A nanobody against the biofilm growth-associated repressor

The starting design is a nanobody (VHH) that sits against a largely helical face of the biofilm growth-associated repressor from Pseudomonadota, using all three CDRs and part of its framework. Every structure and outcome here is computed, and no binding has been measured. Residues are numbered sequentially along each chain, rather than by an antibody scheme.

Target sequence: MNNALIDQQKMRDAASTAAGVLRTLANEDRLLLLCHLSQGEASVGQMESALGIGQPTLSQQLGVMRRQQLVATRREGKQIFYRIDDPNVLILLSTLYQLYCPKDQTGGVNHDH

Starting nanobody sequence: QVQLQESGGGLVQAGGSLRLSCAASGSSISDLLVGWYRQAPGKQRELVAHSYRETIKLYADSVKGRFTISRDNAKNTVYLQMNSLKPEDTAVYYCNALERVSSRKWGEYWGQGTQVTVSS

Predicted complex (target, then binder):
């Protein structure tokens, strides 16, 4: 009886965590930023140039992802570099890319290699 | 606890091919997010490819269509097949593995790197 309630609470906690990540990903600008960062860390200036997202919007979107611990920063001189800090995000982005970006093939996305 | 050892680097002419290997010990690669990164002198380390299980893969734009990441779970080894090599592929290549510790914590492990030099 108590174990069933604990299992239900563990499932609800997991669902809450997953929903939080999905809400953070549910934004076109943040998805584009994360896809860029999946290629490697980038400074704020590099992301601005690559994606055309200007200030203050860029800093606001990066802040949302940082507070949710999806990205992390390091300083190098006066530049701040961002990187993806959650491997679950890397897995999700890779999955989304495979499902929605058919760049390598004209019509046949195979589930094998 | 996961240990990674790269091999297979070397000197190759532009247009040539190399196959890098990353032998893992201490944990099964079937449970790991594994990948290859590279760093050229004076540049930031960048993703080349990563793989989660057999079907989820991501490649850097600069290597798509030329490089293939693969696994041999029986040998506990990850491979990077590099074809149509260019001088700009010259770098130290590092194997990386991420092991899930909990829902939000991952252990990160790096190999010591293997040099790939592509001459023109």
């Amino acid at each position: 009886m108590n174990n069933a309630l604990i299992d239900q609470q563990k499932m609800r906690d997991a669902a809450s965590t997953a929903a939080g990540v999905l809400r953070t990903l549910a934004n076109e600008d943040r998805l584009l930023l994360l896809c860029h960062l999946s290629q490697g860390e980038a400074s704020v200036g590099q992301m601005e140039s690559a994606l055309g997202i200007g200030q203050p919007t860029l800093s606001q979107q990066l802040g949302v992802m940082r507070r949710q611990q999806l990205v992390a920063t390091r300083r190098e001189g006066k530049q701040i570099f961002y990187r993806i800090d959650d491997p679950n995000v890397l897995i999700l982005l890779s999955t989304l890319y495979q499902l929605y970006c058919p760049k390598d093939q004209t019509g046949g996305v195979n589930h094998d290699h | 606890q996961v240990q990674l050892q790269e091999s297979g680097g070397g000197l190759v002419q532009a247009g040539g091919s190399l196959r890098l290997s990353c032998a893992a010990s201490g944990s099964s690669i079937s449970d790991l997010l594994v990948g290859w990164y590279r760093q050229a002198p004076g540049k930031q380390r960048e993703l080349v490819a990563h793989s989660y299980r057999e079907t989820i893969k991501l490649y850097a734009d600069s290597v798509k269509g030329r490089f293939t990441i693969s696994r041999d779970n029986a040998k506990n080894t990850v491979y990077l097949q590099m074809n149509s090599l260019k001088p700009e592929d010259t770098a130290v290549y590092y194997c990386n593995a991420l092991e899930r510790v909990s829902s939000r914590k991952w252990g990160e492990y790096w190999g010591q790197g293997t040099q790939v030099t592509v001459s023109s």

The interface centers on the target helix that begins at Pro87. Leu33 in CDR1 rests on target Pro87 and Leu90. In CDR2, His50 lies against target Leu90 and hydrogen bonds to Ser94, while Tyr52 and Ile56 cover target Ile91 and Ser94, respectively. The backbones of nanobody Thr55 and Lys57 bond to target Gln98. CDR3 places Leu98 and Trp106 on target Pro87, and Arg100 and Ser103 at target Asn88. The framework reaches target Gln39, Phe81 and Tyr97. Each design below makes replacements in the reference, the best nanobody so far, and is compared with it.

Design 1 makes the replacement S103L in CDR3, where the serine hydrogen bonds through its backbone to target Asn88. It ranks better and becomes the reference. Leucine keeps that bond and reaches target Ala14 and Thr17, and nanobody Arg104 also settles against Thr17. The larger nonpolar side chain probably covers helix surface that serine leaves exposed.

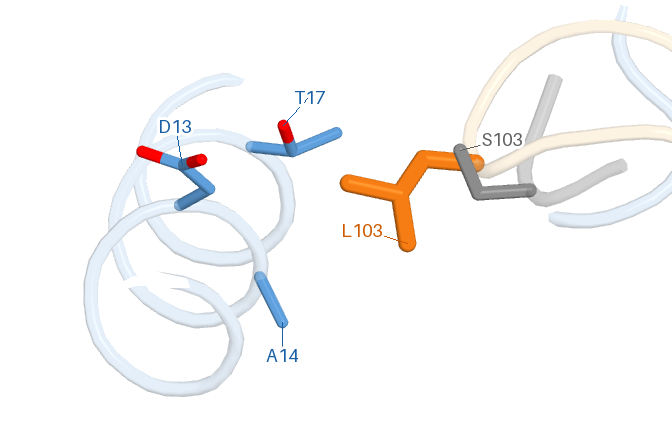
S103L beside target Asp13, Ala14 and Thr17, with the old side chain gray, the new one orange and target residues blue. Only one of the repeated predictions is pictured each time, with dashes for its possible hydrogen bonds; some don't hold up in repeat predictions, and the text doesn't count them.

Design 2 carries K57T in CDR2, at a lysine that now only grazes target Ser94 and Gln98. The ranking is essentially unchanged, and the reference stays. Threonine makes the same marginal contacts, suggesting that lysine's length and charge contribute little here.

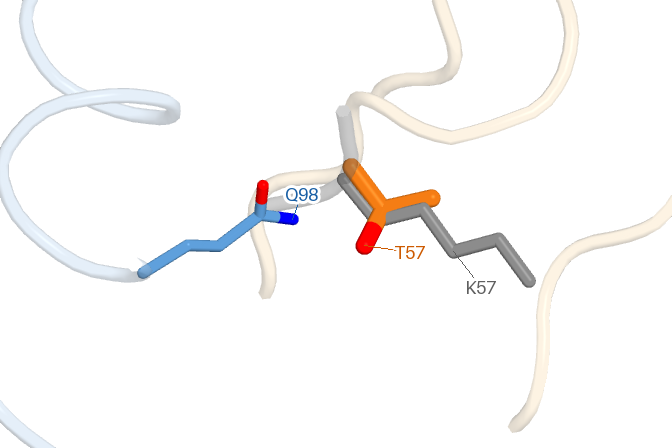
K57T near target Gln98.

Design 3 combines L98Y, R100K and V101T in CDR3. Leu98 rests on target Pro87, Arg100 hydrogen bonds to target Asn88, and Val101 has no consistent contact. This design ranks better, and all three replacements are carried forward. Tyrosine and lysine keep their predecessors' partners, and threonine stays free. In the framework, Leu47 gains a backbone bond and side-chain contact with target Gln39, and Gln44 meets target Phe81. An aromatic ring may suit the flat face of proline, but no replacement can be credited separately.

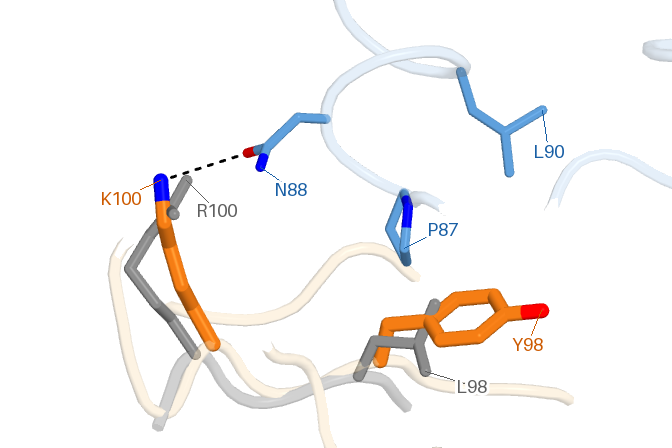
L98Y and R100K with target Pro87, Asn88 and Leu90.

Design 4 introduces Y52F, I56L and L103F. Tyr52 and Ile56 both touch target Ile91, while Leu103 covers target Ala14 and Thr17 and bonds to Asn88. The combination ranks worse. Phe52 holds its contact, and Leu56 adds target Ser94 and Thr95. Phe103, however, lacks the backbone bond, and nanobody Arg104 leaves target Val21. The bulky ring may displace CDR3, although the other replacements could share the blame.

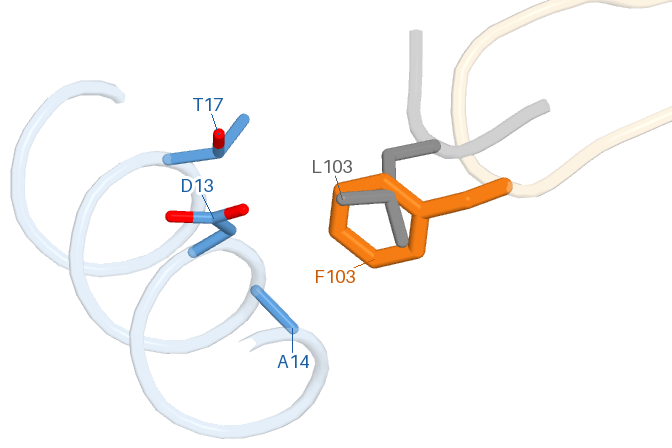
L103F beside target Asp13, Ala14 and Thr17.

In design 5 the replacements are Y59D, Y98E and L103D. The backbone of Tyr59 bonds to target Gln39, Tyr98 lies on target Pro87, and Leu103 meets target Ala14, Thr17 and Asn88. The result ranks far worse, with no reliable placement of the nanobody. Carboxylates are costly to bury against nonpolar surface, and nearby target Asp13 may repel the one at position 103, but the individual effects cannot be separated.

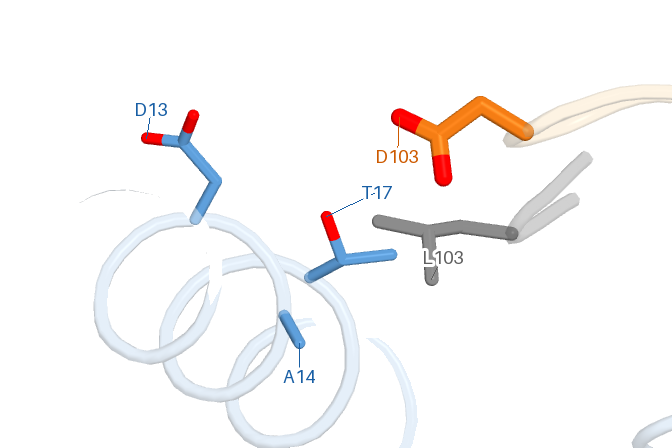
L103D laid onto the reference pose, with target Asp13, Ala14 and Thr17.

Design 6 makes R53L at a CDR2 arginine with no lasting target contact. It ranks level with the reference and is not kept. Leucine finds no partner either, so this position probably lies outside the interface. The backbone bond from nanobody Tyr59 to target Gln39 disappears without evident cost.

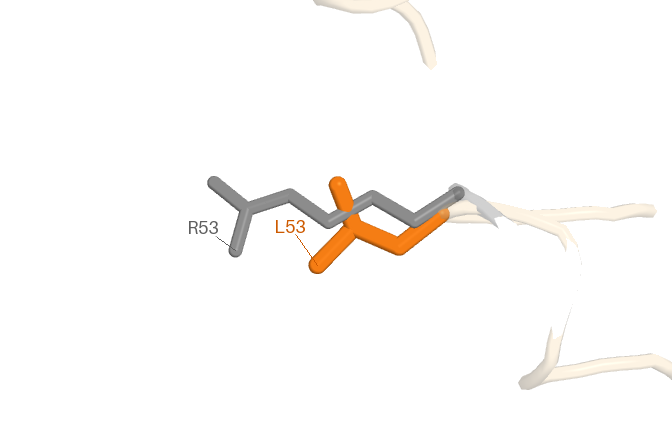
R53L, with no target residue close enough to be drawn.

Design 7 joins Y52H, Y59I and L103I, at residues that respectively contact target Ile91, Gln39, and the group of Ala14, Thr17 and Asn88. It ranks worse. His52 and Ile103 retain their predecessors' contacts, Ile59 loses Gln39, and nanobody Lys57 regains its backbone bond to target Gln98. These small shifts do not clearly explain the decline, though a smaller, more polar ring may cover target Ile91 less well.

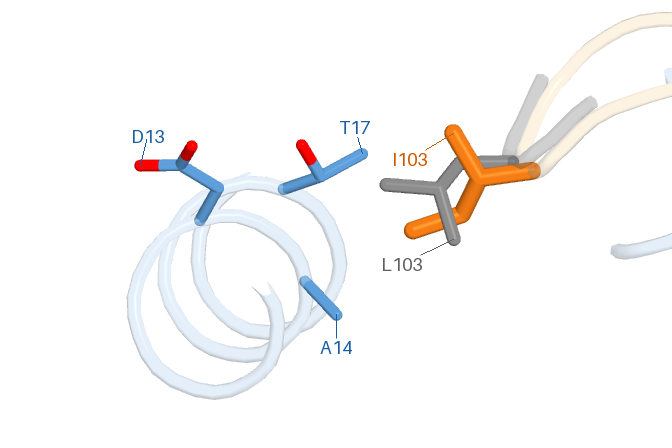
L103I beside target Asp13, Ala14 and Thr17.

Design 8 brings together L33D, Y52W and I56L. Leu33 nestles among target Pro87, Leu90 and Ile91, and both Tyr52 and Ile56 lean on Ile91. This one ranks far worse and yields no dependable pose. Placing a charge in that hydrophobic patch is a plausible cause, and tryptophan could add crowding.

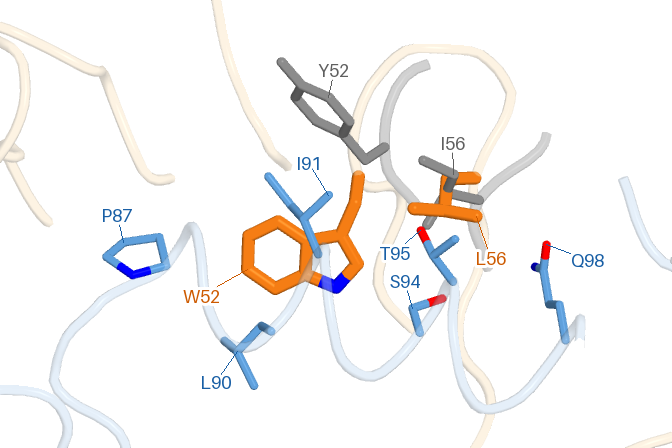
I56L and Y52W with target Pro87, Leu90, Ile91, Ser94, Thr95 and Gln98.

Design 9 has the single replacement L33K, at the leucine that sits on target Pro87, Leu90 and Ile91. It ranks far worse, and the complex cannot be modelled with confidence. One charged residue here is thus enough to undo the predicted interface, probably because these nonpolar neighbors offer nothing to compensate for its lost water.

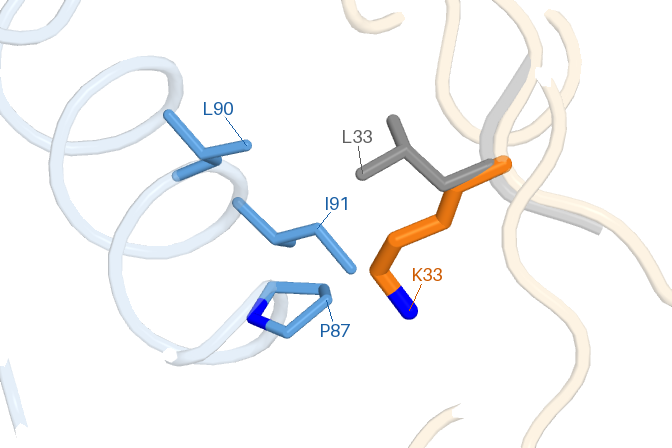
L33K laid onto the reference pose, with target Pro87, Leu90 and Ile91.

Design 10 makes R104K in CDR3. The arginine lies along target Thr17 and Val21, hydrogen bonds to the backbone of Gln68 and forms a salt bridge with Asp86. The lysine version ranks worse. Of those contacts it retains only Thr17, and nanobody Leu103 loses its bond to target Asn88. Positive charge alone appears insufficient: arginine's longer reach and broad guanidinium group can serve several partners at once.

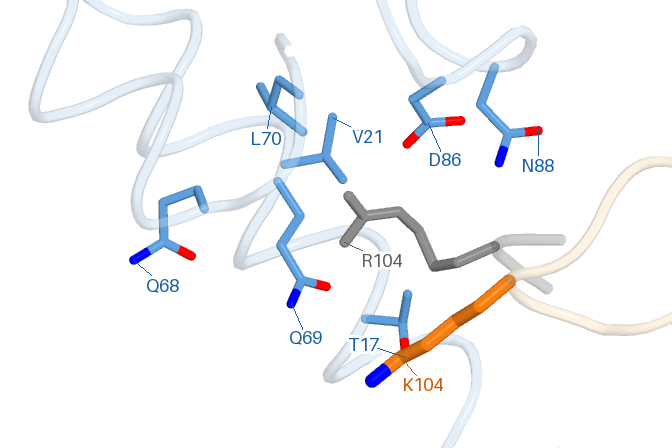
R104K among target Thr17, Val21, Gln68, Asp86 and Asn88.

Design 11 carries K100G, removing the side chain that hydrogen bonds to target Asn88. It ranks far worse. Glycine makes no steady contact, and nanobody Leu103, Arg104 and Trp106 lose target Asn88, Val21 and Ile91, respectively. New contacts, including a salt bridge from nanobody Glu108 to target Arg83, do not make up the difference. The lost bond and glycine's flexibility probably unsettle the whole of CDR3.

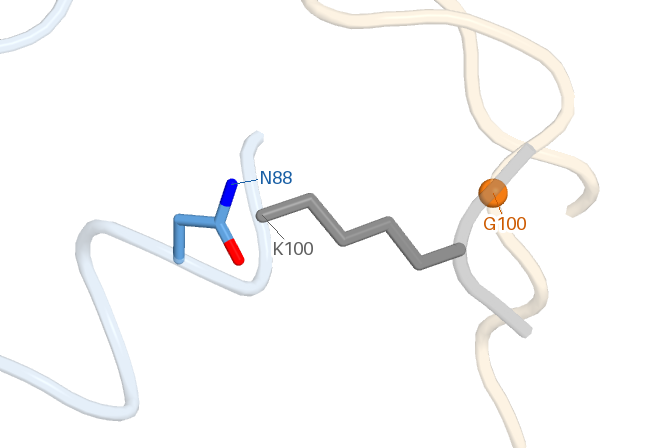
K100G near target Asn88.

In design 12, L33I swaps the leucine on target Pro87, Leu90 and Ile91 for its isomer. The design ranks worse. Isoleucine keeps Pro87 and Ile91 but misses Leu90. Because it branches closer to the backbone, it probably fills the space less well, so shape seems to matter along with hydrophobicity.

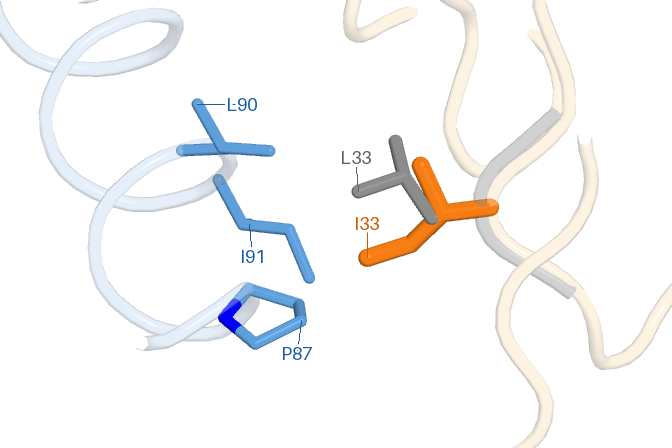
L33I with target Pro87, Leu90 and Ile91.

Design 13 combines K57Q, L58H and R104H. Lys57 skims target Ser94 and Gln98, Leu58 skims target Ser38 and Ser94, and Arg104 bridges target Thr17, Val21, Gln68 and Asp86. Together they rank worse. Gln57 remains marginal and His58 reaches target Tyr97, but His104 holds only Thr17. The backbone bonds to target Gln39 from nanobody Tyr59 and Asp61 also go. Loss of the arginine network is a likely contributor, as in design 10.

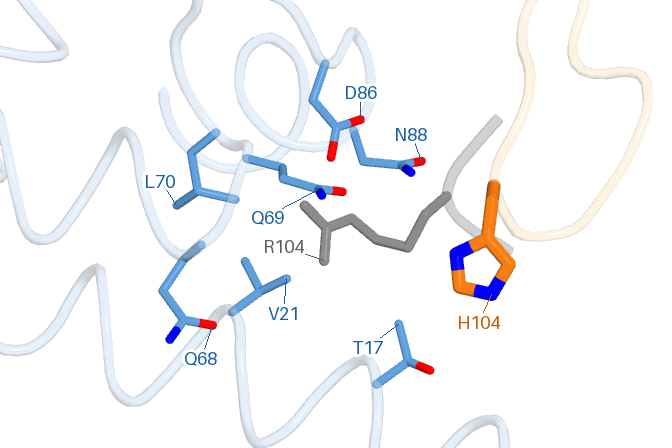
R104H among target Thr17, Val21, Gln68, Asp86 and Asn88.

Design 14 introduces L33Q, T55I and R104K. Leu33 covers the target's Pro87, Leu90 and Ile91, the Thr55 backbone bonds to target Gln98, and Arg104 spans target Thr17 to Asp86. The design ranks far worse, and the pose shifts. Gln33 keeps Pro87 but trades the other nonpolar contacts for a hydrogen bond to target Asn88. Ile55 loses contact, Lys104 only brushes target Thr17 and Gln69, and nanobody His50 no longer bonds to target Ser94. Weakening several anchors together probably lets the nanobody slide.

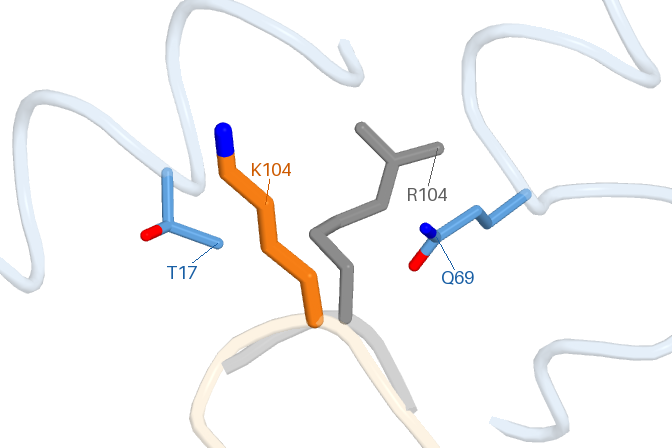
R104K with target Thr17 and Gln69, the old binder laid onto the new pose.

Design 15 makes Y59T, at the tyrosine whose backbone bonds to target Gln39. It ranks neither better nor worse, leaving the reference in place. Threonine has no stable contact, while nanobody Asp61 gains a hydrogen bond to Gln39. Both the ring and the backbone bond at position 59 therefore seem dispensable.

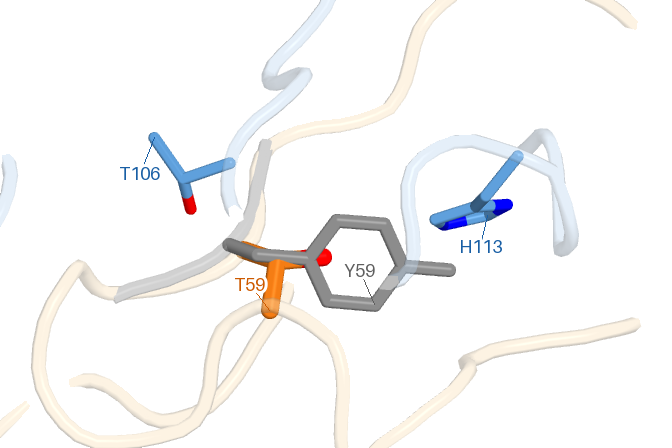
Y59T with target Thr106 and His113.

Design 16 carries K57T, L58M and S102G. Lys57 lightly touches target Ser94 and Gln98, Leu58 lightly touches target Ser38 and Ser94, and Ser102 has no regular partner. The set ranks better and becomes the reference. Met58 now lies firmly against Ser94, Thr57 stays marginal, and Gly102 stays free. Nanobody Arg104 adds a hydrogen bond to the backbone of target Gln69. Since K57T alone is neutral, the gain may come from methionine's flexible reach or from glycine easing the CDR3 turn.

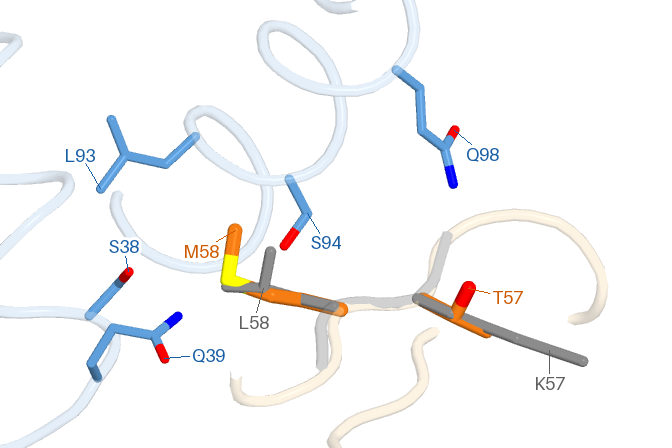
L58M and K57T with target Ser38, Gln39, Leu93, Ser94 and Gln98.

Design 17 joins L33I, Y52L and Y59D. Leu33 contacts target Pro87, Leu90 and Ile91, Tyr52 rests on target Ile91, and Tyr59 now hardly reaches target Gln39. It ranks far worse. Ile33 again misses Leu90, which Leu52 and Met58 pick up, and Asp59 remains peripheral. Nanobody His50, Thr55 and Ile56 lose their respective links to target Ser94, Gln98 and Ile91. Reshaping the central packing may pull CDR2 out of register, adding to the cost seen for L33I alone.

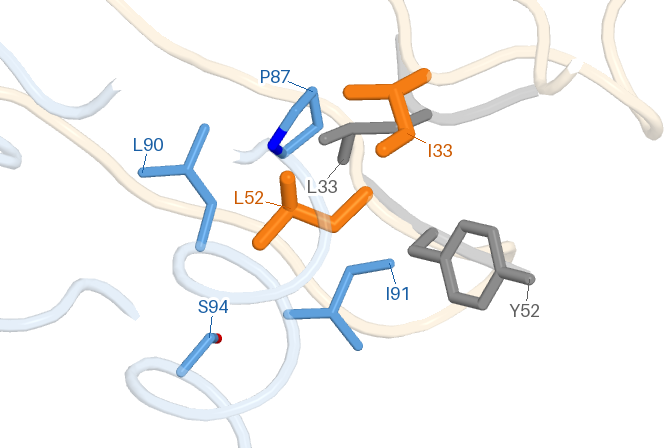
L33I and Y52L with target Pro87, Leu90, Ile91 and Ser94.

Design 18 comprises I56Y, Y59K and R104Q. Ile56 lies on target Ile91 and Ser94, Tyr59 grazes target Gln39, and Arg104 engages target Thr17, Val21, Gln68, Gln69 and Asp86. The outcome is a far worse ranking. Tyr56 only skims Ser94, Lys59 has no steady partner, and the bond from nanobody His50 to target Ser94 breaks. Gln104 keeps Thr17 and hydrogen bonds to Asp86, but lacks the charge pairing and the bonds to the target backbone. Both CDR2 and CDR3 appear to lose their grip.

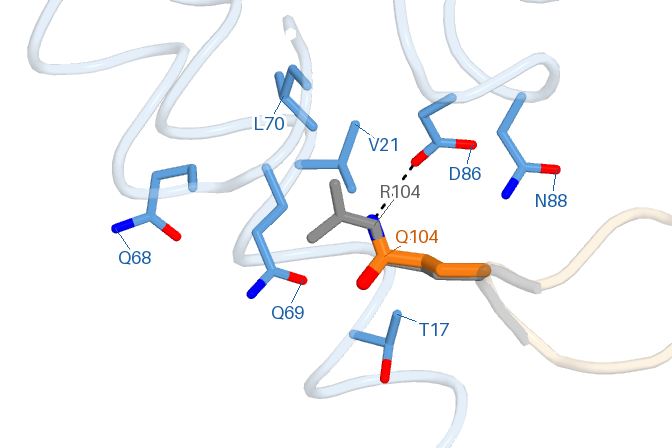
R104Q among target Thr17, Val21, Gln68, Gln69 and Asp86.

Design 19 makes Y59F, R104Y and W106D. Tyr59 is at the edge of target Gln39, and Arg104 holds its network around target Asp86. Trp106 covers target Pro87, Asn88 and Ile91 and hydrogen bonds to Asn88. This design ranks far worse, with the nanobody in a shifted position. Phe59 meets target Val109, Tyr104 scarcely reaches target Thr17, and Asp106 has no lasting contact. Nanobody Tyr98 bonds instead to target Arg83 and the Ile84 backbone. Removing two large CDR3 anchors probably explains the move, though tryptophan's share is not isolated.

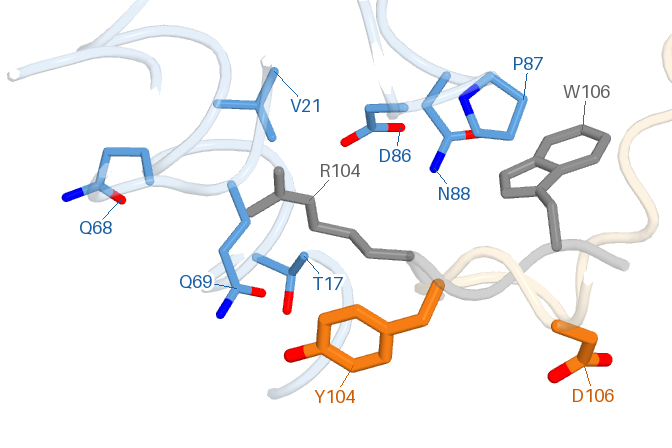
R104Y and W106D with target Thr17, Val21, Asp86, Pro87 and Asn88.

The best design overall is design 16, which carries K57T, L58M, L98Y, R100K, V101T, S102G and S103L. It ranks far better than the start, and its predicted interface is of moderate confidence.

Final nanobody sequence: QVQLQESGGGLVQAGGSLRLSCAASGSSISDLLVGWYRQAPGKQRELVAHSYRETITMYADSVKGRFTISRDNAKNTVYLQMNSLKPEDTAVYYCNAYEKTGLRKWGEYWGQGTQVTVSS

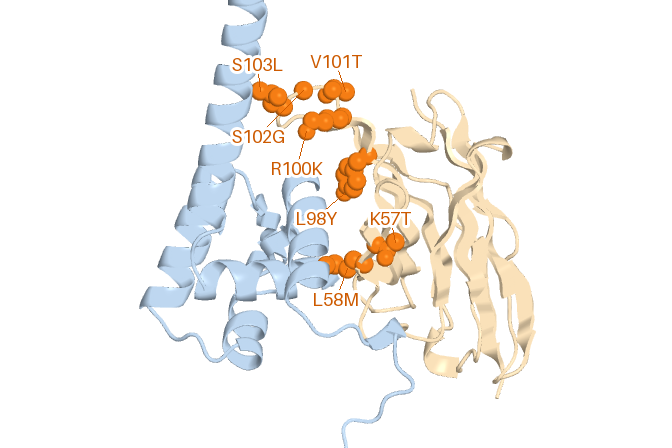
The final complex, with the target pale blue, the nanobody pale orange and side chains that differ from the start as orange spheres.

The predictions favor a nanobody that covers the target's Pro87, Leu90 and Ile91 with closely fitted nonpolar groups. Leucine at position 33 is preferred even to isoleucine, and the best design surrounds it with His50, Tyr52, Ile56, Tyr98 and Trp106, whose separate contributions are less certain. Next to that patch, the favored CDR3 has a long hydrogen-bond donor, such as lysine, at position 100 for target Asn88, leucine at 103 for target Ala14 and Thr17, and arginine at 104 for target Asp86 and the backbone of Gln68 and Gln69. CDR2 keeps its bonds to target Ser94 and Gln98, with Met58 adding cover, while the framework holds target Gln39, Glu41 and Tyr97. Nanobody positions 53, 57 and 59 each tolerate the one replacement tested alone. The predictions argue against charged or polar groups on the hydrophobic patch, glycine at position 100, and exchanging Arg104, even for lysine.